Side-Chain Replacements in a Minibinder Against a UPF0102 Protein

The target is the UPF0102 protein SAMN05421880_10498 from Pseudomonadota.

Target sequence: MKGSDAEHLAAQFLQRQHLILIEKNYRCRFGEIDLIMRDDTVLVFVEVRMRSNNSFGGAAASITTTKQGKLIRAARHYLIQLNVVPACRFDVVLLTGTHNPEIRWIKNAFGE

Starting binder sequence: QLSKEAYRLLFELFIDWMEEEGIPLNIDDEEALKVYREFVKDTGLEKAVMSNKKIRKESEKEFLKLWREFKRENQ

Nothing here rests on measurement; all structures and outcomes are computed predictions.

Round 1 makes two replacements in the binder's first helix, E5M and L9A. In the starting design, E5 rests against the target's V85, and L9 against its R76, L79, I80 and V85. Predicted affinity worsens. M5 finds no lasting contact, and A9 reaches only R76. Alanine probably leaves a hydrophobic patch uncovered, although either replacement could contribute. The starting design remains the template, the best design so far and the one on which each new round builds.

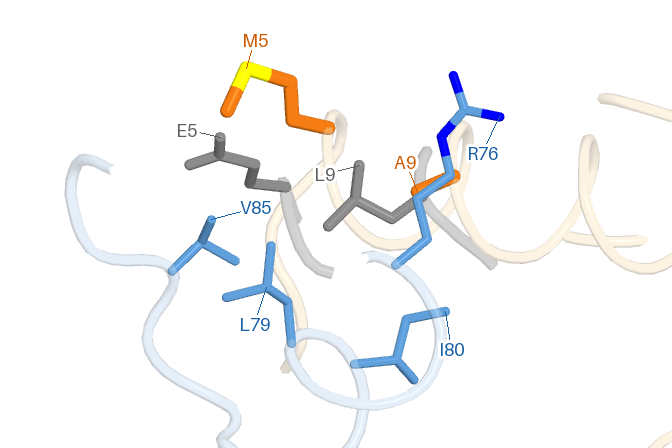
L9A and E5M beside target residues R76, L79, I80 and V85, with old side chains in gray, new ones in orange and target residues in blue. In every panel, a dashed line is a polar contact in that particular model; a bond that most other predictions lack is treated as absent in the text.

Round 2 tries E12L in the same helix, where E12 forms a salt bridge with the target's R76. The change seems to help predicted binding. L12 lies against that same arginine, whose charged tip sits on a hydrocarbon stem. Covering the stem may be worth more than an ion pair that competes with water. E12L enters the template.

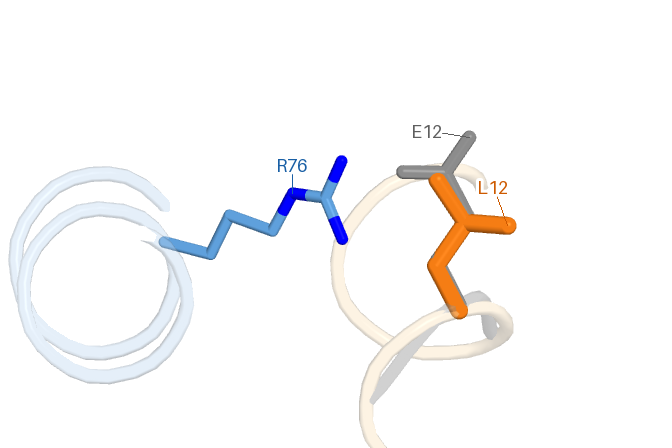
E12L beside the target's R76.

Round 3 makes K57R in the fourth helix, where K57 has no regular contact with the target. The modelled complex is likely about as tight as the template's. R57 also finds no partner, and the binder's T43 loses its contact with the target's R29 at no apparent cost. The template keeps K57.

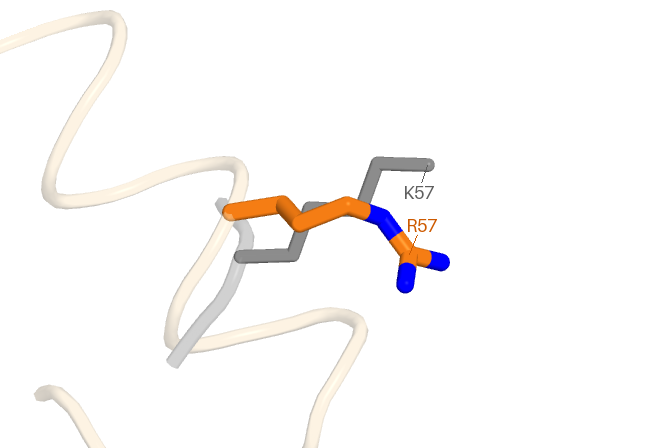
K57R, with no target residue near enough to draw.

Round 4 combines L9F, L13F and T43D. L9 covers the patch around the target's L79, while L13, a helical turn away, meets the target's F30, R73, R76, H77 and I80. T43, in the second helix, touches R29 and F30 of the target and makes a backbone hydrogen bond to H77. With these installed, the binder is expected to prove far inferior, and the template stands. No reliable binding arrangement emerges. The rings may crowd the interface, or aspartate may be costly to bury beside F30.

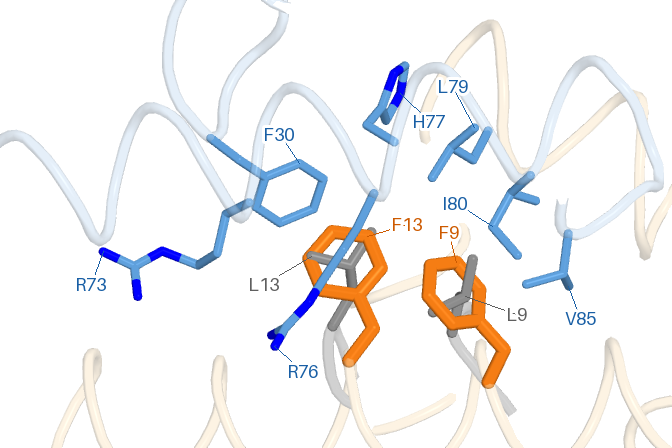
L13F and L9F with target residues including F30, R76, H77 and I80.

Round 5 pairs L13W with W17E in the first helix. Both original residues touch the target's F30, and L13 also lies along the target helix from R73 to I80. Predicted binding is far weaker, and the pair is dropped. The variant cannot be placed on the target with confidence. Excess bulk at position 13 and lost aromatic packing at 17 are both plausible causes.

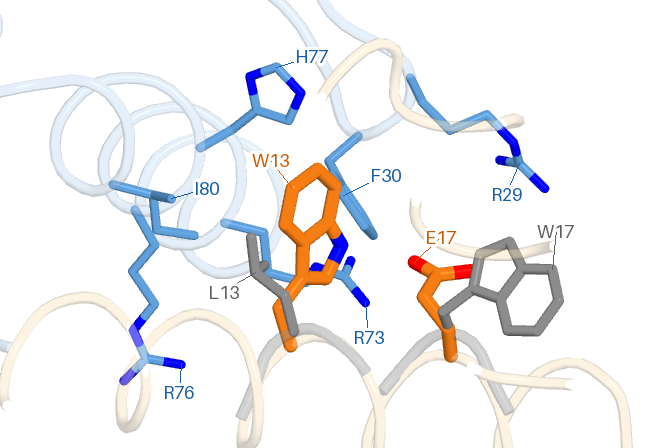
L13W and W17E laid onto the earlier design's pose, with target residues including F30, R73, H77 and I80.

Round 6 introduces D16S and F70W. D16, in the first helix, leans on the target's R73, whereas F70, in the fourth, has no steady partner on the target. Computed affinity improves. S16 only grazes R73 and W70 stays out of contact, so the contacts do not explain the gain, and neither replacement can be credited alone. Both join the template.

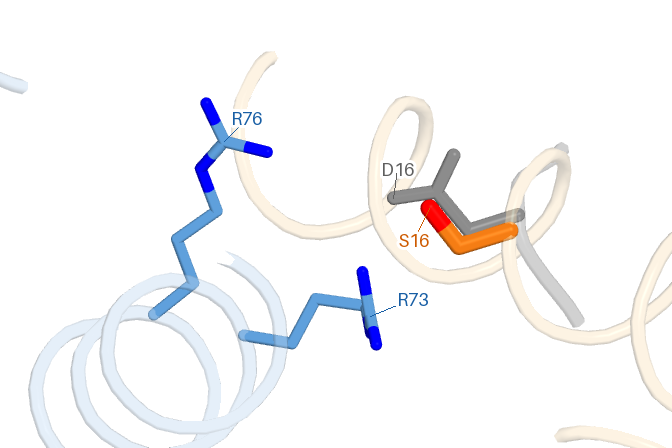
D16S beside the target's R73 and R76.

Round 7 brings together L13D, W17V and L45Y. L13 and W17 share the target's F30, and L45, in the third helix, touches the target's H77 and Q81. The changes seem to hurt predicted binding severely, and none is kept. The model yields no trustworthy placement. Aspartate puts a charge where leucine was packed, valine offers less surface than tryptophan, and tyrosine needs more room; any of these could be responsible.

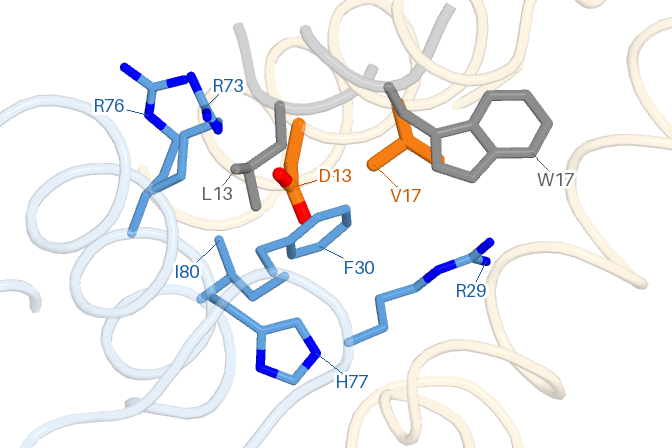
L13D and W17V with target residues including R29, F30, H77 and I80.

Round 8 tests L12P, at the leucine lying against the target's R76. The modelled complex is likely much looser than the template's. P12 scarcely reaches R76. Proline also lacks the amide hydrogen needed for helical hydrogen bonding, so it probably disturbs the first helix. L12 stays.

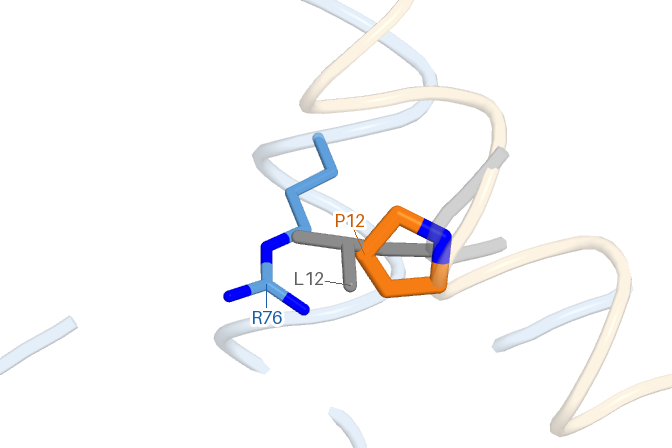
L12P beside the target's R76.

Round 9 makes L9F alone, at the leucine that meets the target's R76, L79, I80 and V85. With phenylalanine installed, the binder is predicted to be far inferior. F9 keeps R76, L79 and I80 but loses V85, the binder shifts, and its L12 parts from R76. The rigid ring apparently fits only by displacing the binder, which suggests that shape matters here as well as hydrophobicity. The template keeps L9.

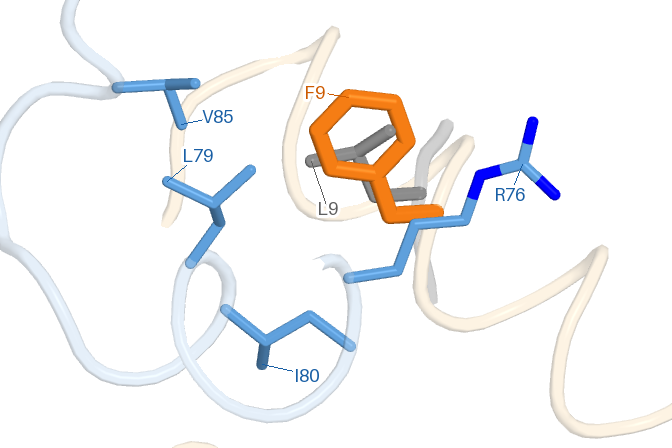
L9F among the target's R76, L79, I80 and V85.

Round 10 combines I15L and E20M in the first helix with T43A in the second. I15 has no regular target contact. E20 forms salt bridges with the target's R29 and R73 and touches its F30, while T43 meets R29 and F30 and hydrogen bonds to H77. Predicted binding is stronger. L15 remains out of contact, M20 and A43 both lie against F30, and the backbone hydrogen bond survives. Nonpolar packing around F30 may outweigh the lost salt bridges, though the individual effects are unknown. All three replacements pass into the template.

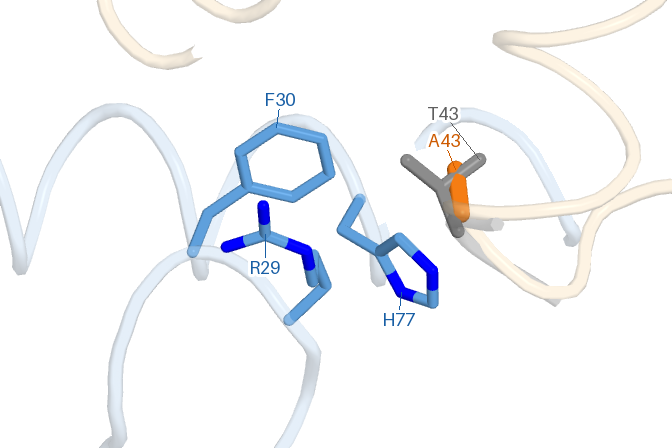
T43A with the target's R29, F30 and H77.

Round 11 tries L10W, at a first-helix leucine that touches the target's I80. Predicted affinity falls sharply, so L10 is retained. The variant has no dependable bound position, perhaps because the large indole cannot fit beside I80.

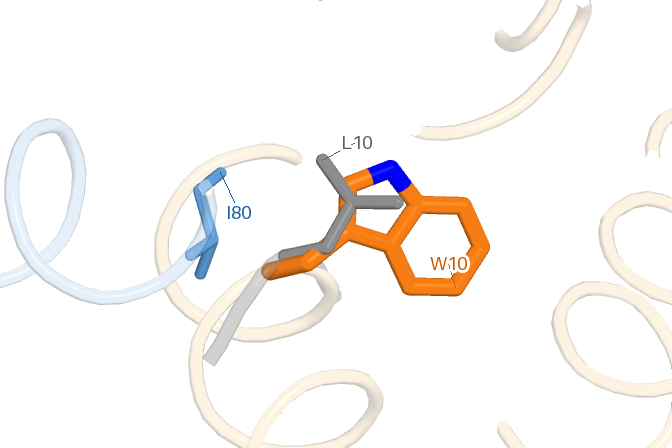
L10W beside the target's I80.

Round 12 makes D42M and A43G in the second helix. D42 forms a salt bridge with the target's R29, and A43 contacts its F30 and H77. The pair seems to do great harm to predicted binding. M42 only brushes R29, and G43 keeps the hydrogen bond to H77 but loses F30. Elsewhere in the binder, M20 gains contact with R73, but E21 loses its salt bridge to R29 and L45 leaves the target's I80 and Q81. Lost charge pairing, glycine's flexibility or both may loosen this region. The template is unchanged.

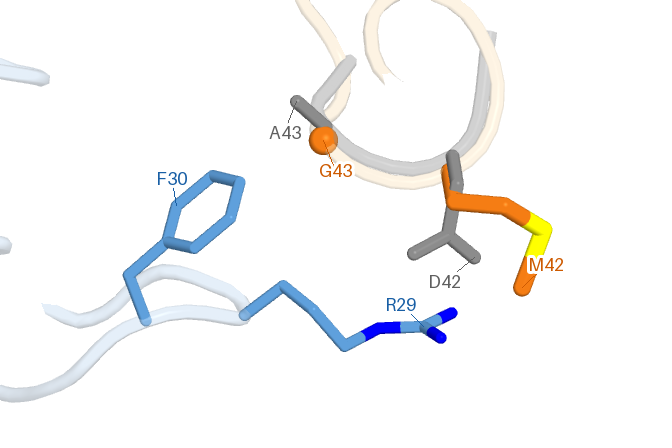
A43G and D42M with the target's R29 and F30.

Round 13 couples L9F with D42E, altering the leucine on the target's L79, I80 and V85 patch and the aspartate paired with its R29. The computed complex is likely far looser than the template's, and neither replacement is kept. No convincing arrangement is found. L9F was damaging alone and may suffice to explain this, so little can be concluded about D42E.

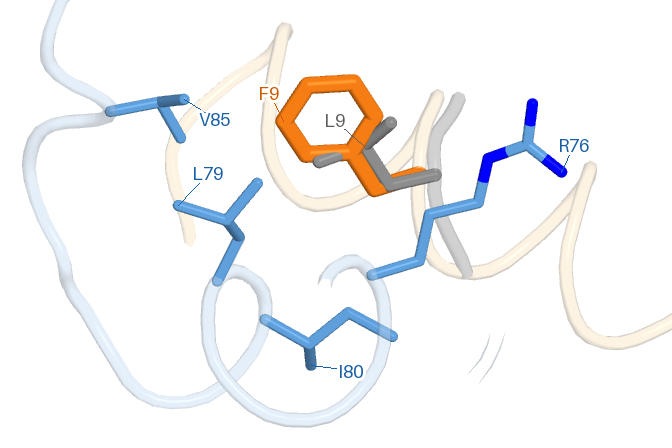
L9F with the target's R76, L79, I80 and V85.

Round 14 introduces L13Y, E21Y and D42V. In the template, L13 touches the target's F30, R73, H77 and I80, while E21 and D42 both pair with its R29. With these installed, the binder is expected to be much poorer, and the template stands. The variant's position on the target is uncertain. It both enlarges residue 13 and removes the acidic partners of R29, and either could account for the loss.

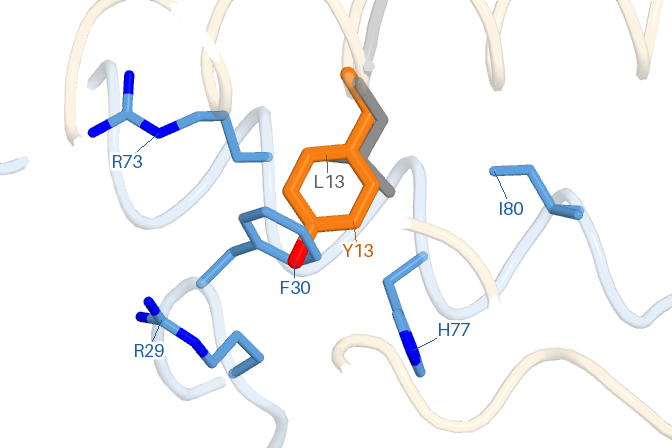
L13Y laid onto the earlier design's pose, with the target's R29, F30, R73, H77 and I80.

Round 15 makes L2M and E30K. The binder's L2, in a loop, just brushes the target's I80, and its E30, in the second helix, has no steady target contact. Predicted binding is about the same. M2 touches I80 just as lightly and K30 finds no partner, suggesting that both positions are peripheral. Neither replacement is adopted.

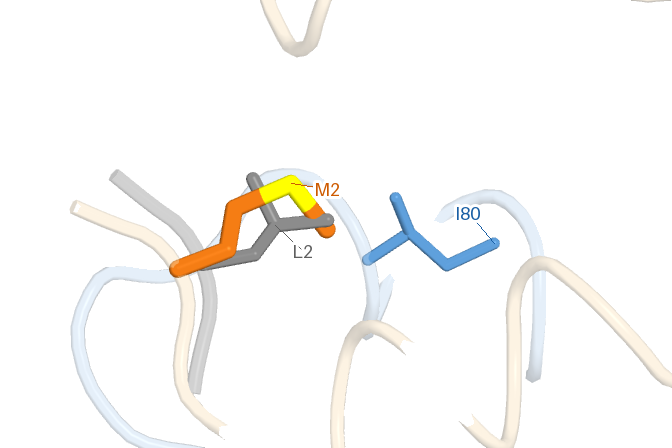
L2M beside the target's I80.

Round 16 tests L13W alone, at the leucine set between the target's F30 and its helical residues R73, H77 and I80. Computed affinity worsens greatly, and L13 stays. The binder cannot be reliably placed even with W17 intact, so tryptophan is probably too large for this site.

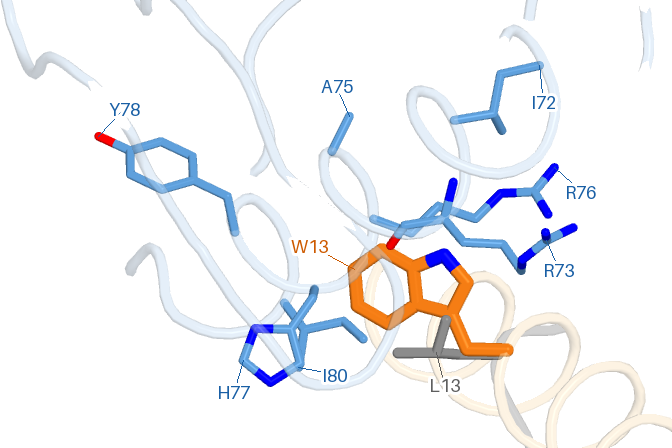
L13W laid onto the earlier design's pose, with target residues including R73, R76, H77 and I80.

Round 17 makes L2M alone, at the loop leucine that skims the target's I80. The change seems to do little or nothing to predicted binding. M2 makes the same glancing contact, probably too slight to matter, and the template keeps L2.

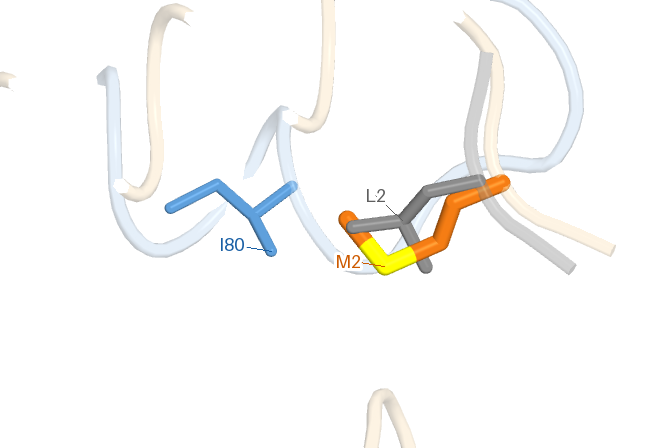
L2M near the target's I80.

The best design overall is the template from round 10, carrying E12L, I15L, D16S, E20M, T43A and F70W. It is predicted to bind far better than the starting design, and its interface is modelled with confidence.

Final binder sequence: QLSKEAYRLLFLLFLSWMEMEGIPLNIDDEEALKVYREFVKDAGLEKAVMSNKKIRKESEKEFLKLWREWKRENQ

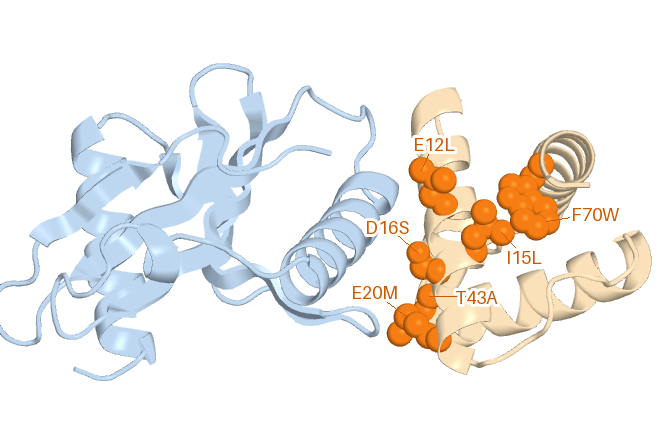
The whole final complex, with the target in pale blue, the binder in pale orange and side chains that differ from the start as orange spheres.

Against this target, the predictions favor a helix of medium-sized aliphatic side chains. Binder leucines 9, 10 and 13, joined by L45 from the third helix, gather around the target's I80, while E5 reaches its V85. At binder position 12, leucine suits the target's R76 better than glutamate does. The target's F30 is surrounded by the binder's nonpolar L13, W17, M20 and A43, the last also making a backbone hydrogen bond to H77. The favored design keeps acidic E21 and D42 facing the target's R29 and a small S16 beside its R73, although positions 16, 17, 20, 21, 42 and 43 were varied only in combinations.

The predictions argue most directly against aromatic bulk at binder positions 9, 10 and 13 and against proline at 12. With less certainty, because other replacements came along, they also discourage shrinking L9 or W17, placing a charge at 13, using glycine or aspartate at 43, and removing the acidic partners of the target's R29.